Mutating an antibody Fv against an Hsp90 ATPase activator homologue domain

The target is the Activator of Hsp90 ATPase homologue 1/2-like C-terminal domain-containing protein from Actinomycetota: MSCIKEVLLPVGADDAWEAVTEPEALEEWLADAVELDLREGGSATFVLPDGEERRAIVEEVSPGERWSFWWWTGDAPGSRVTVELAPAIGGTTVRVTEAPVGPWASAAAPLAAPRRTATPGQRPLTIA

The starting antibody Fv is: VH: QVQLQESGPGLVKPSETLSLTCTVSGYSSTSRIYDNWIRQPFGKGLEWMGYIYLQGFTEFNPSLKNRVTISRDTSKNQFSLKLSSVTAADTAVYYCARLDTSQKSEYWGQGTTVTVSS VL: DIQMTQSPSSLSASVGDRVTITCRASQDIDLSLNWYQQKPGKAPKLLIYYNDNLASGVPSRFSGSGSGTDYTFTISSLQPEDIATYFCQQDLYVPWTFGGGTKLEIK

The two are predicted to dock like this:
Amino acid sequence: MSCIKEVLLPVGADDAWEAVTEPEALEEWLADAVELDLREGGSATFVLPDGEERRAIVEEVSPGERWSFWWWTGDAPGSRVTVELAPAIGGTTVRVTEAPVGPWASAAAPLAAPRRTATPGQRPLTIA
Amino acid sequence: QVQLQESGPGLVKPSETLSLTCTVSGYSSTSRIYDNWIRQPFGKGLEWMGYIYLQGFTEFNPSLKNRVTISRDTSKNQFSLKLSSVTAADTAVYYCARLDTSQKSEYWGQGTTVTVSS
Amino acid sequence: DIQMTQSPSSLSASVGDRVTITCRASQDIDLSLNWYQQKPGKAPKLLIYYNDNLASGVPSRFSGSGSGTDYTFTISSLQPEDIATYFCQQDLYVPWTFGGGTKLEIK
Repeated sequence: MSCIKEVLLPVGADDAWEAVTEPEALEEWLADAVELDLREGGSATFVLPDGEERRAIVEEVSPGERWSFWWWTGDAPGSRVTVELAPAIGGTTVRVTEAPVGPWASAAAPLAAPRRTATPGQRPLTIA
Repeated sequence: QVQLQESGPGLVKPSETLSLTCTVSGYSSTSRIYDNWIRQPFGKGLEWMGYIYLQGFTEFNPSLKNRVTISRDTSKNQFSLKLSSVTAADTAVYYCARLDTSQKSEYWGQGTTVTVSS
Repeated sequence: DIQMTQSPSSLSASVGDRVTITCRASQDIDLSLNWYQQKPGKAPKLLIYYNDNLASGVPSRFSGSGSGTDYTFTISSLQPEDIATYFCQQDLYVPWTFGGGTKLEIK
């Protein structure tokens, strides 16, 4: 299953990038506690509001544009979270996608091909 | 030039543990590496056994009933397969394969035959 | 598990012919479909990844297409060196699964 959230932040790309990459900013909308080494192969840990801890590994970092990580808890299958920024009238669009994906799928490719999001399961993006 | 080579015993007794190592040479380190084990009984199809991704996230084929473990030793540029409690049904050619999704490349070992026999 | 039903199981064609192999997944795999070539005694070789992307060094006569559950592999003009068994493989859901293969022979 996969989830997509998209929001317009009324800020420039640098401020939007900070809002989606700085641990303190992520703690305002993604998780209660975040540890993050923002580089390819870097480790991360997220403590969610329900107390669940997710481990993660950073996959791609394109500063000001996108980053992705693979996260999991226990023995459950992992998923990719992709955060993409795009300029827009009035600010910067932020798109957050969580989905199971195969190894060859590109973060820049159209999201999951032409299909609608099948199941809600991601809490809404909270703007700091 | 990138090369993968499987190594390990070619003959394993029933109920014991099959253990194989894949050595990767001629390779520059990158960030998005899936190291896989795949097997193929003679004249039959391919069966994916599992992978190890990044710093140690693993996925295994549920059909192997938790008998499989995959591990990686990045200092030796190696990854390994253990398959416990083997039976004759585990006789196959075993391949290791590395998928590097950041470089859009995939490399396979030549395969090693493992026979399970008393 | 996602079953990959591949057709035909075997195929004979002449040099220069257009060859088509199909693969059907038991559920939507969202373009996460790869095509492999395996020659006797050799490891599989990736030809096409993520539906329609040509792997490095693979001749342009090979192509892939499809969506959802239905995927097609095509060789536009068959060459003598294309004798092999071809497999489709999905990599969206664990376990990753292969089709049963298509043995291609040249007449």

The site combines a strand surface bearing I57, E59, W70 and W72 with a loop running through P103 and W104. Heavy- and light-chain residues carry the prefixes H: and L:, target residues carry none, and numbering is sequential along each chain. All structures and binding outcomes here come from computation, and none has been measured. Each round mutates the best design so far and is compared with it.

Round 1 combines H:R32I and L:D30W. H:R32 in CDR-H1 rests against E59, near the like-charged R80, while L:D30 in CDR-L1 forms a salt bridge with R115. The variant is expected to be a far weaker binder and is dropped. It has no reliable pose, perhaps because hydrophobic side chains now face charged partners.

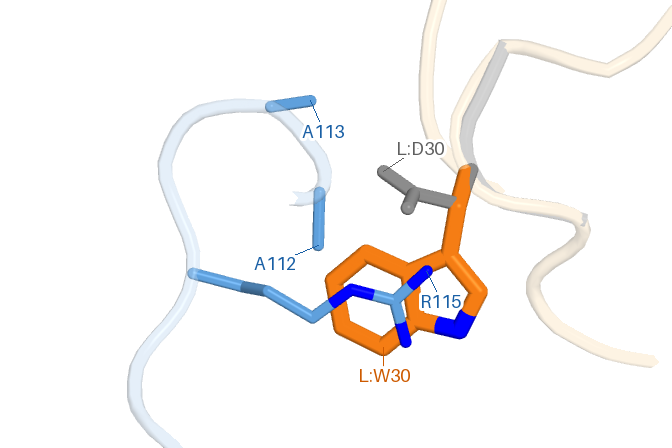
L:D30W is overlaid on the earlier pose near A112, A113 and R115, with the old side chain gray, the new one orange and target residues blue. Each close-up shows one of several predicted models, with close polar atoms joined by dashes; the description keeps to bonds found in a majority of the models.

Round 2 introduces H:Y34M, L:D28H and L:D91M. H:Y34 and L:D91 both contact P103, and L:D28 grazes R115. The set is predicted to be very harmful, and no dependable complex emerges. Replacing two neighbors of P103 at once may spoil the fit around its ring.

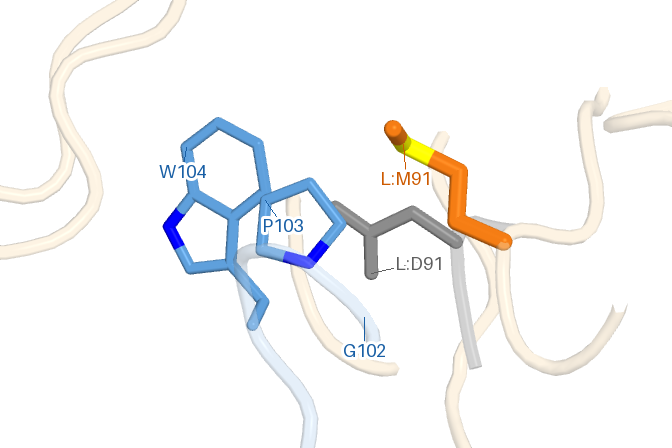
L:D91M is shown with G102, P103 and W104.

Round 3 makes H:T30I, H:E59Q and H:K104I. H:T30 has no lasting target contact, H:E59 in CDR-H2 brushes P77 and G78, and H:K104 in CDR-H3 brushes W104. The result is superior by the score and becomes the best design so far. H:Q59 hydrogen-bonds to the D75 backbone, H:I104 packs against W104, and H:R32 no longer sits near R80. H:I30 still makes no steady contact. A neutral amide probably suits the acidic D75 region, and isoleucine the indole ring, though neither change is isolated.

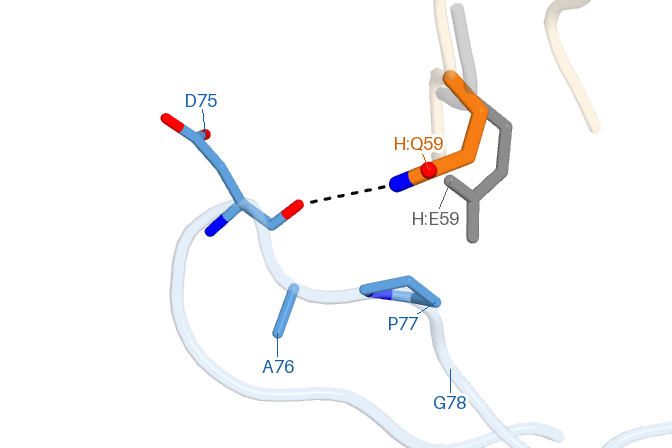
H:E59Q is shown with D75, A76, P77 and G78.

Round 4 pairs H:Y53A with H:Q59L. H:Y53 hydrogen-bonds to E59 and leans on W70, while H:Q59 holds the D75 backbone. Expected to be a weaker binder, this variant is discarded. Neither new side chain can hydrogen-bond or keeps a steady contact. The pose shifts, and despite new contacts with D75 and R80, H:L54 leaves I57 and H:F57 leaves W70 and W72. The two polar contacts may help position CDR-H2.

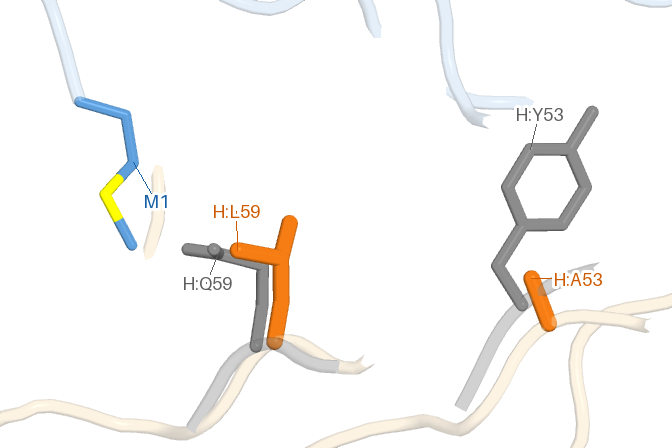
H:Q59L and H:Y53A are shown with target M1, the old binder overlaid on the new pose.

Round 5 tests H:S31N and H:T101I. H:S31 just reaches E40, and H:T101 lies against P103 and W104. The pair is predicted to be harmless but brings no advantage, so it is not kept. Both replacements retain those contacts, suggesting some tolerance here, although H:I104 loses its packing on W104 and H:R32 approaches R80 again.

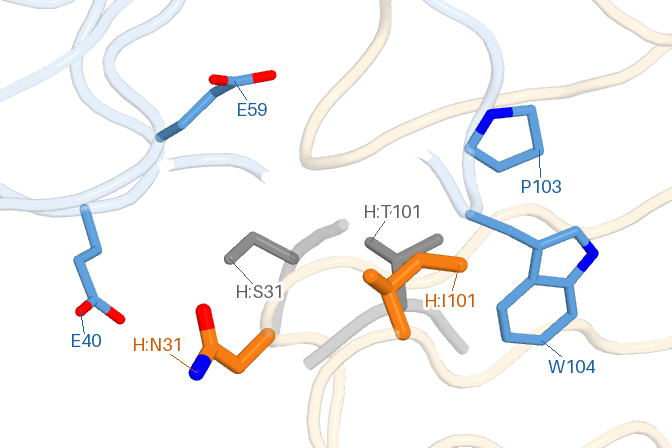
H:T101I and H:S31N are shown with E40, E59, P103 and W104.

Round 6 brings H:L99F and L:S32W. H:L99 in CDR-H3 contacts P103 and W104, and L:S32 skims G102. By the score the variant is far inferior, and it is rejected. Its placement is uncertain, but two larger aromatic groups could crowd this loop.

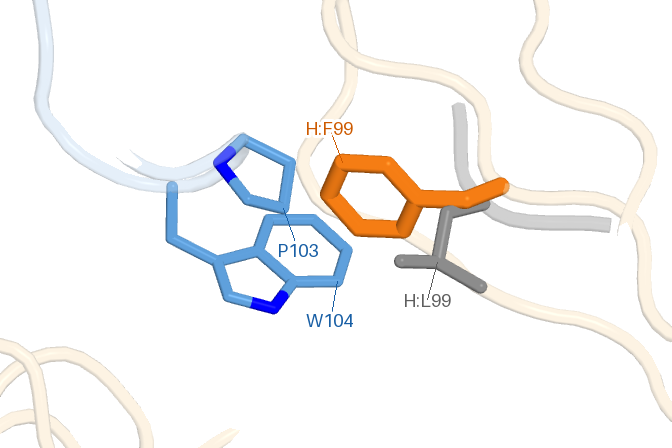
H:L99F is overlaid on the earlier pose beside P103 and W104.

Round 7 combines H:L54W, L:N34Y and L:Y50L. The original residues respectively pack against I57, graze W104 and rest on A105. A much weaker binder is expected, so none is retained. No reliable pose explains the loss, though the added bulk of tryptophan and tyrosine is a possible cause.

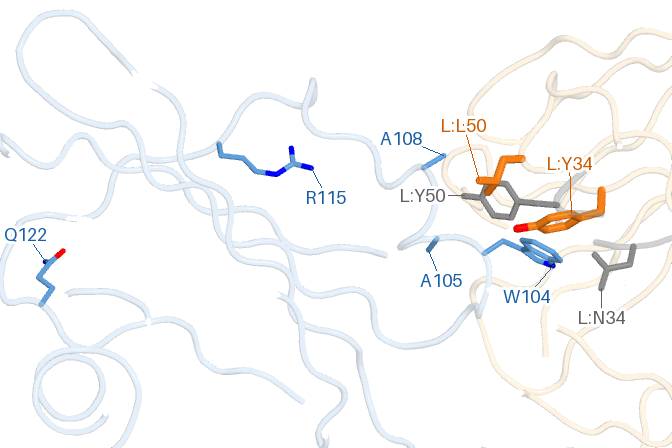
L:Y50L and L:N34Y are shown with W104, A105, A108, R115 and Q122.

Round 8 makes L:Y49M and L:Y50I. The framework residue L:Y49 lies against W104, and L:Y50 in CDR-L2 against A105. The pair is predicted to be helpful and is carried forward. Both new residues pack against W104, while H:Y53 loses its W70 contact. Aliphatic side chains may fit around the indole more readily than two tyrosine rings.

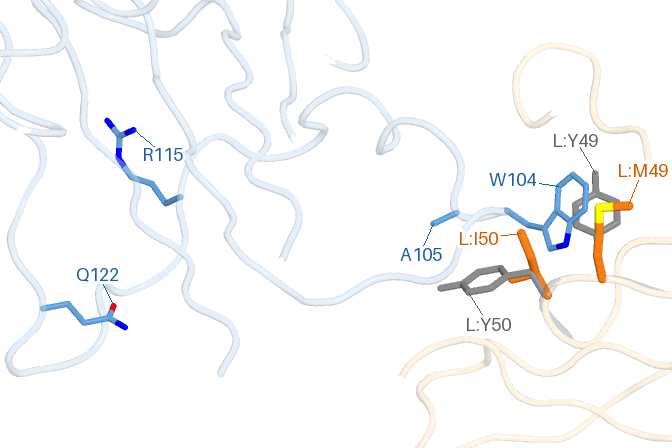
L:Y50I and L:Y49M are shown with W104, A105, R115 and Q122.

Round 9 tries H:Y53F and H:L99I. H:Y53 donates a hydrogen bond to E59, and H:L99 touches P103 and W104. These conservative mutations are predicted to be very harmful and are dropped. The model finds no trustworthy pose. Either the missing hydroxyl or isoleucine's branching close to the backbone could be responsible.

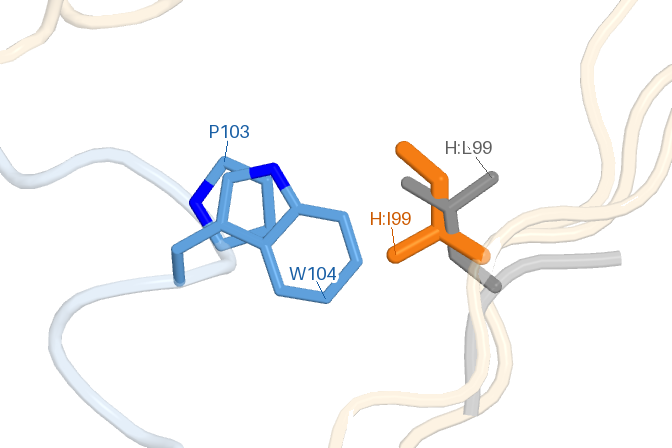
H:L99I is shown with P103 and W104.

Round 10 joins H:S105T with L:W96I. H:S105 lightly touches W104, while L:W96 in CDR-L3 packs against P103. The variant, far inferior by the score, is set aside. It has no dependable pose. Proline packs well against aromatic faces, so losing the tryptophan is a plausible explanation.

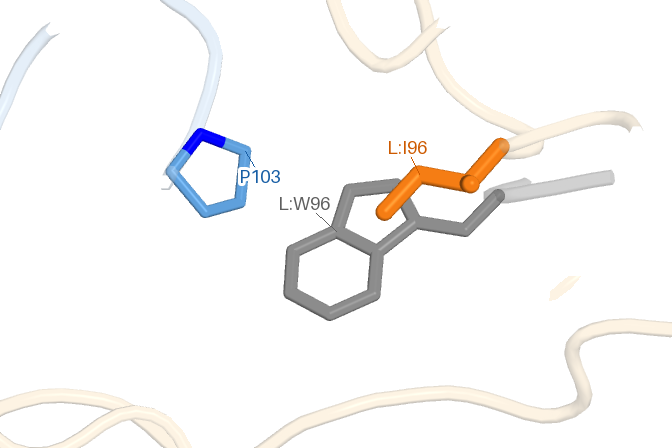
L:W96I is shown with P103.

Round 11 introduces H:Q55G and L:Y93W. H:Q55 by now only brushes G41 and I57, and L:Y93 rests on P100. This design is expected to be a stronger binder and becomes the best so far. H:G55 grazes I57, and L:W93 keeps the P100 contact. The contacts hardly explain the gain, though glycine may relax the CDR-H2 turn and tryptophan offers proline a broader face.

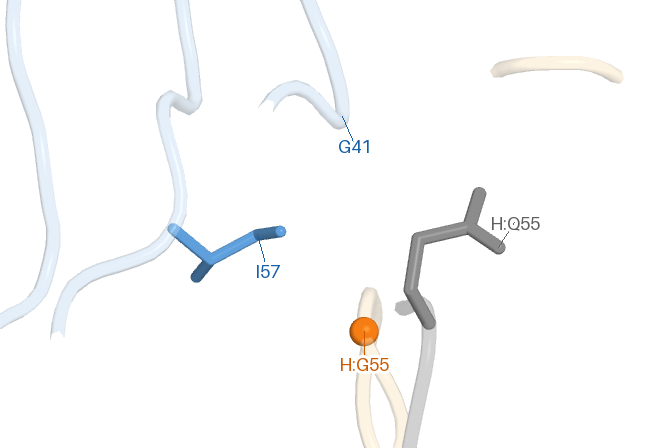
H:Q55G is shown with G41 and I57.

Round 12 makes H:I30S, H:G55Q and L:M49Y. H:I30 has no steady partner, H:G55 grazes I57, and L:M49 contacts W104. The combination is predicted to be very harmful and is not adopted. H:S30 remains without a partner, H:Q55 packs against G41, and L:Y49 against W104. Although contacts with I57 and P100 appear elsewhere, H:Q59 loses P77 and its hydrogen bonds to the D75 and A76 backbone, which may outweigh them.

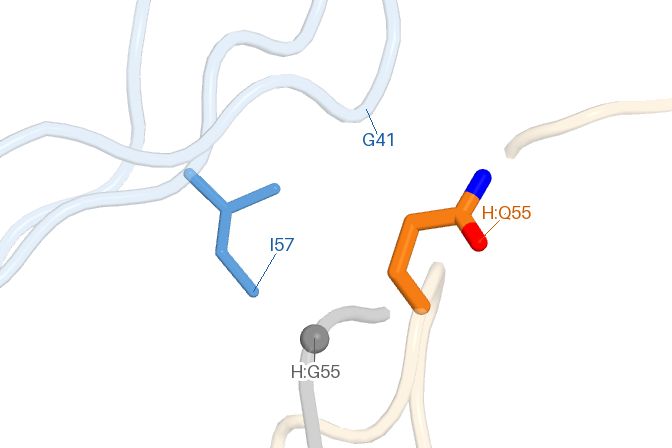
H:G55Q is shown with G41 and I57.

Round 13 tests H:R32K and H:Q103L. H:R32 lies against E59, while H:Q103 has no lasting contact. The variant is inferior by the score and is dropped. H:K32 only skims E40, E59 and E60, and H:L103 finds no partner. Packing is gained at P100, A107 and A108, but H:Q59 loses its bond to A76. Lysine may keep arginine's charge without reproducing its fit.

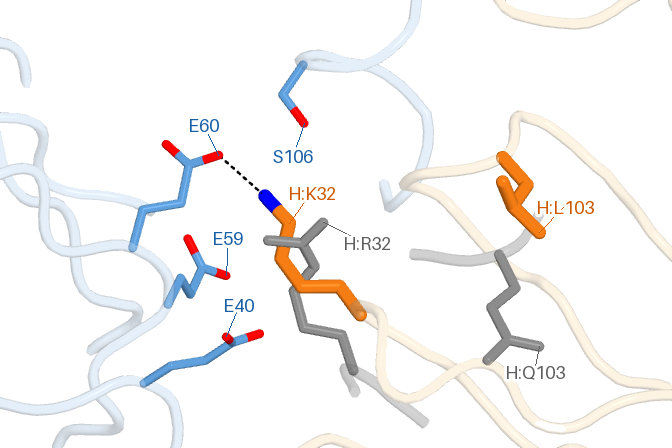
H:R32K and H:Q103L are shown with E40, E59, E60 and S106.

Round 14 pairs H:Y53H with H:L54E. H:Y53 hydrogen-bonds to E59, and H:L54 now rests on G41. The expectation is a far weaker binder, and both are discarded. With no reliable pose, the reasons are tentative: histidine may not reach E59, and glutamate adds negative charge to an acidic neighborhood.

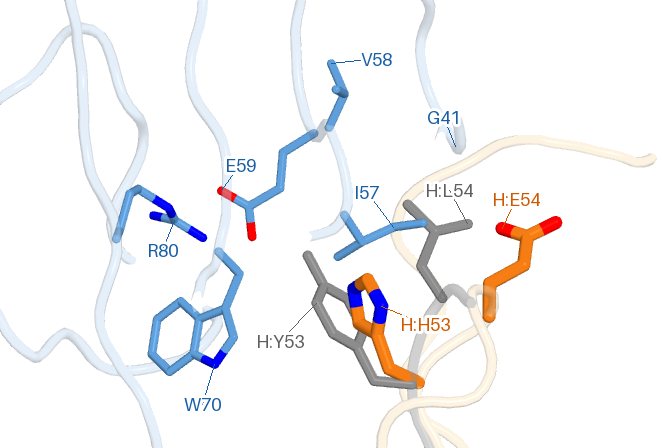
H:Y53H and H:L54E are overlaid on the earlier pose near G41, I57, V58, E59, W70 and R80.

Round 15 makes H:Y34F and H:F57G. H:Y34 contacts P103, while H:F57 sits against W70, W72 and P77. The pair is predicted to be very harmful and is rejected. No convincing complex forms. Removing a ring that touches three hydrophobic residues is the likelier cause, but the tyrosine hydroxyl may also matter.

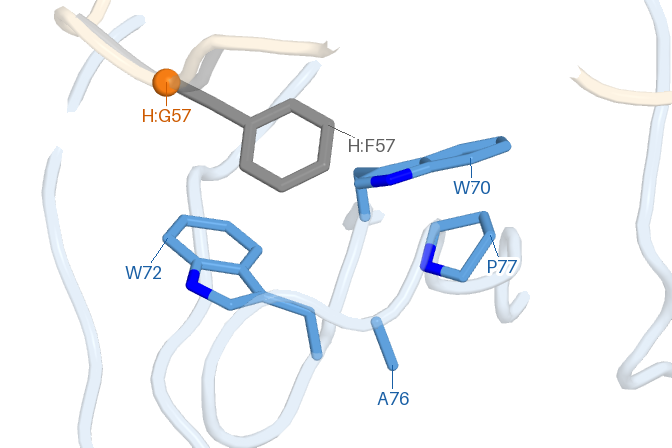
H:F57G is overlaid on the earlier pose among W70, W72, A76 and P77.

Round 16 combines H:Y53F, at the hydrogen bond to E59, with L:M49Y, at a W104 contact. By the score this variant is far inferior, and it is not kept. L:Y49 stays on W104, but the pose shifts and H:F53 lands on D75, A76 and P77. H:Y34 gains P77, while H:F57 loses both tryptophans and H:Q59 its D75 bond. As in round 4, the shift suggests that the H:Y53 hydroxyl helps orient the antibody.

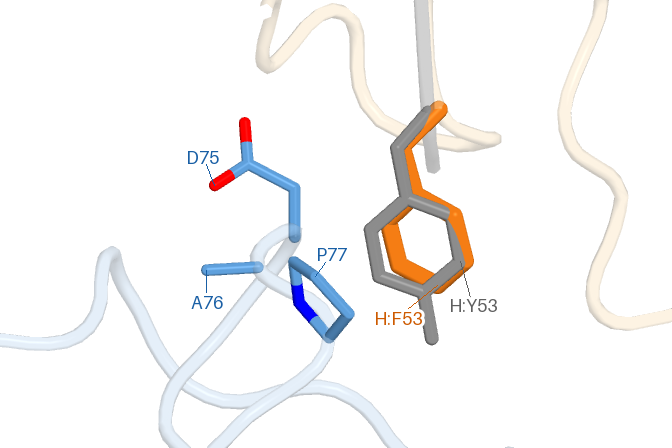
H:Y53F is shown with D75, A76 and P77, the old binder overlaid on the new pose.

Round 17 introduces H:L54M and H:S105N. H:L54 rests on G41, and H:S105 brushes W104. The mutations are predicted to be helpful and are kept. H:M54 packs against E59, while H:N105 still only brushes W104. H:Y53 adds packing on E59, and H:S31 gains a hydrogen bond to E40. Flexible, uncharged methionine may fit where bulky tryptophan and acidic glutamate apparently do not.

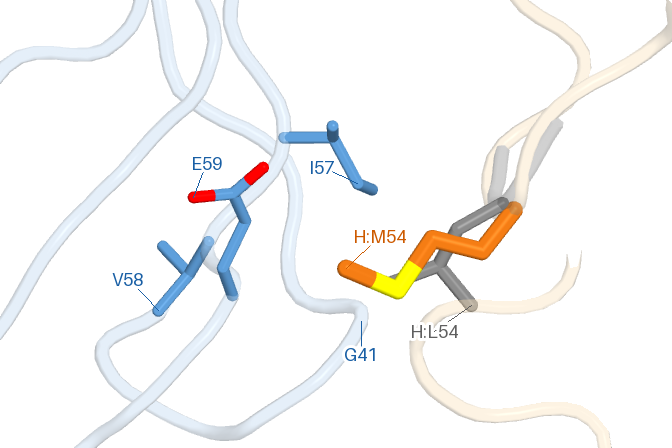
H:L54M is shown with G41, I57, V58 and E59.

The round 17 design is the best overall, with a confidently modelled interface, and is expected to be a far stronger binder than the start. It carries H:T30I, H:L54M, H:Q55G, H:E59Q, H:K104I, H:S105N, L:Y49M, L:Y50I and L:Y93W.

Its sequence is: VH: QVQLQESGPGLVKPSETLSLTCTVSGYSSISRIYDNWIRQPFGKGLEWMGYIYMGGFTQFNPSLKNRVTISRDTSKNQFSLKLSSVTAADTAVYYCARLDTSQINEYWGQGTTVTVSS VL: DIQMTQSPSSLSASVGDRVTITCRASQDIDLSLNWYQQKPGKAPKLLIMINDNLASGVPSRFSGSGSGTDYTFTISSLQPEDIATYFCQQDLWVPWTFGGGTKLEIK

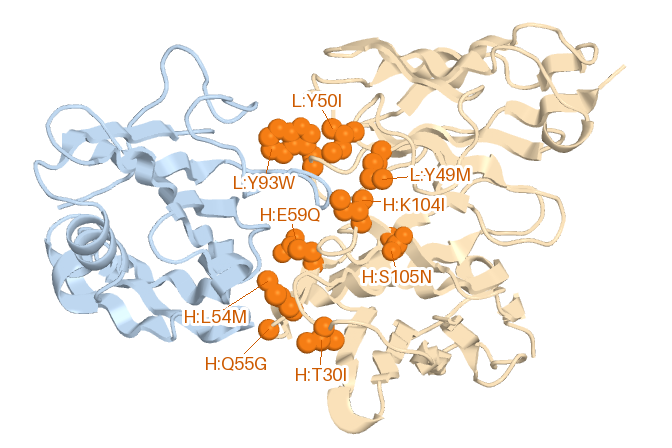
The final complex shows the target in pale blue, the binder in pale orange and the mutated side chains as orange spheres.

Because mutations always come in groups, individual preferences remain inferences. The predictions favor enclosing P103 with the aromatic H:Y34 and L:W96, alongside H:L99 and L:D91, and surrounding W104 with aliphatic side chains at H:99, H:104, L:46, L:49 and L:50. L:W93 covers P100, and L:D30 supplies a salt bridge, now to R116.

On the other side of the site, they favor tyrosine at H:53 to hydrogen-bond with E59, methionine and glycine at H:54 and H:55, phenylalanine at H:57 against W70, W72 and P77, and glutamine at H:59 for the D75 and A76 backbone. They argue against losing those hydrogen bonds, stripping the rings from H:57 or L:96, reshaping H:L99, adding bulk beside G102 to W104, or placing negative charge near the target's E59.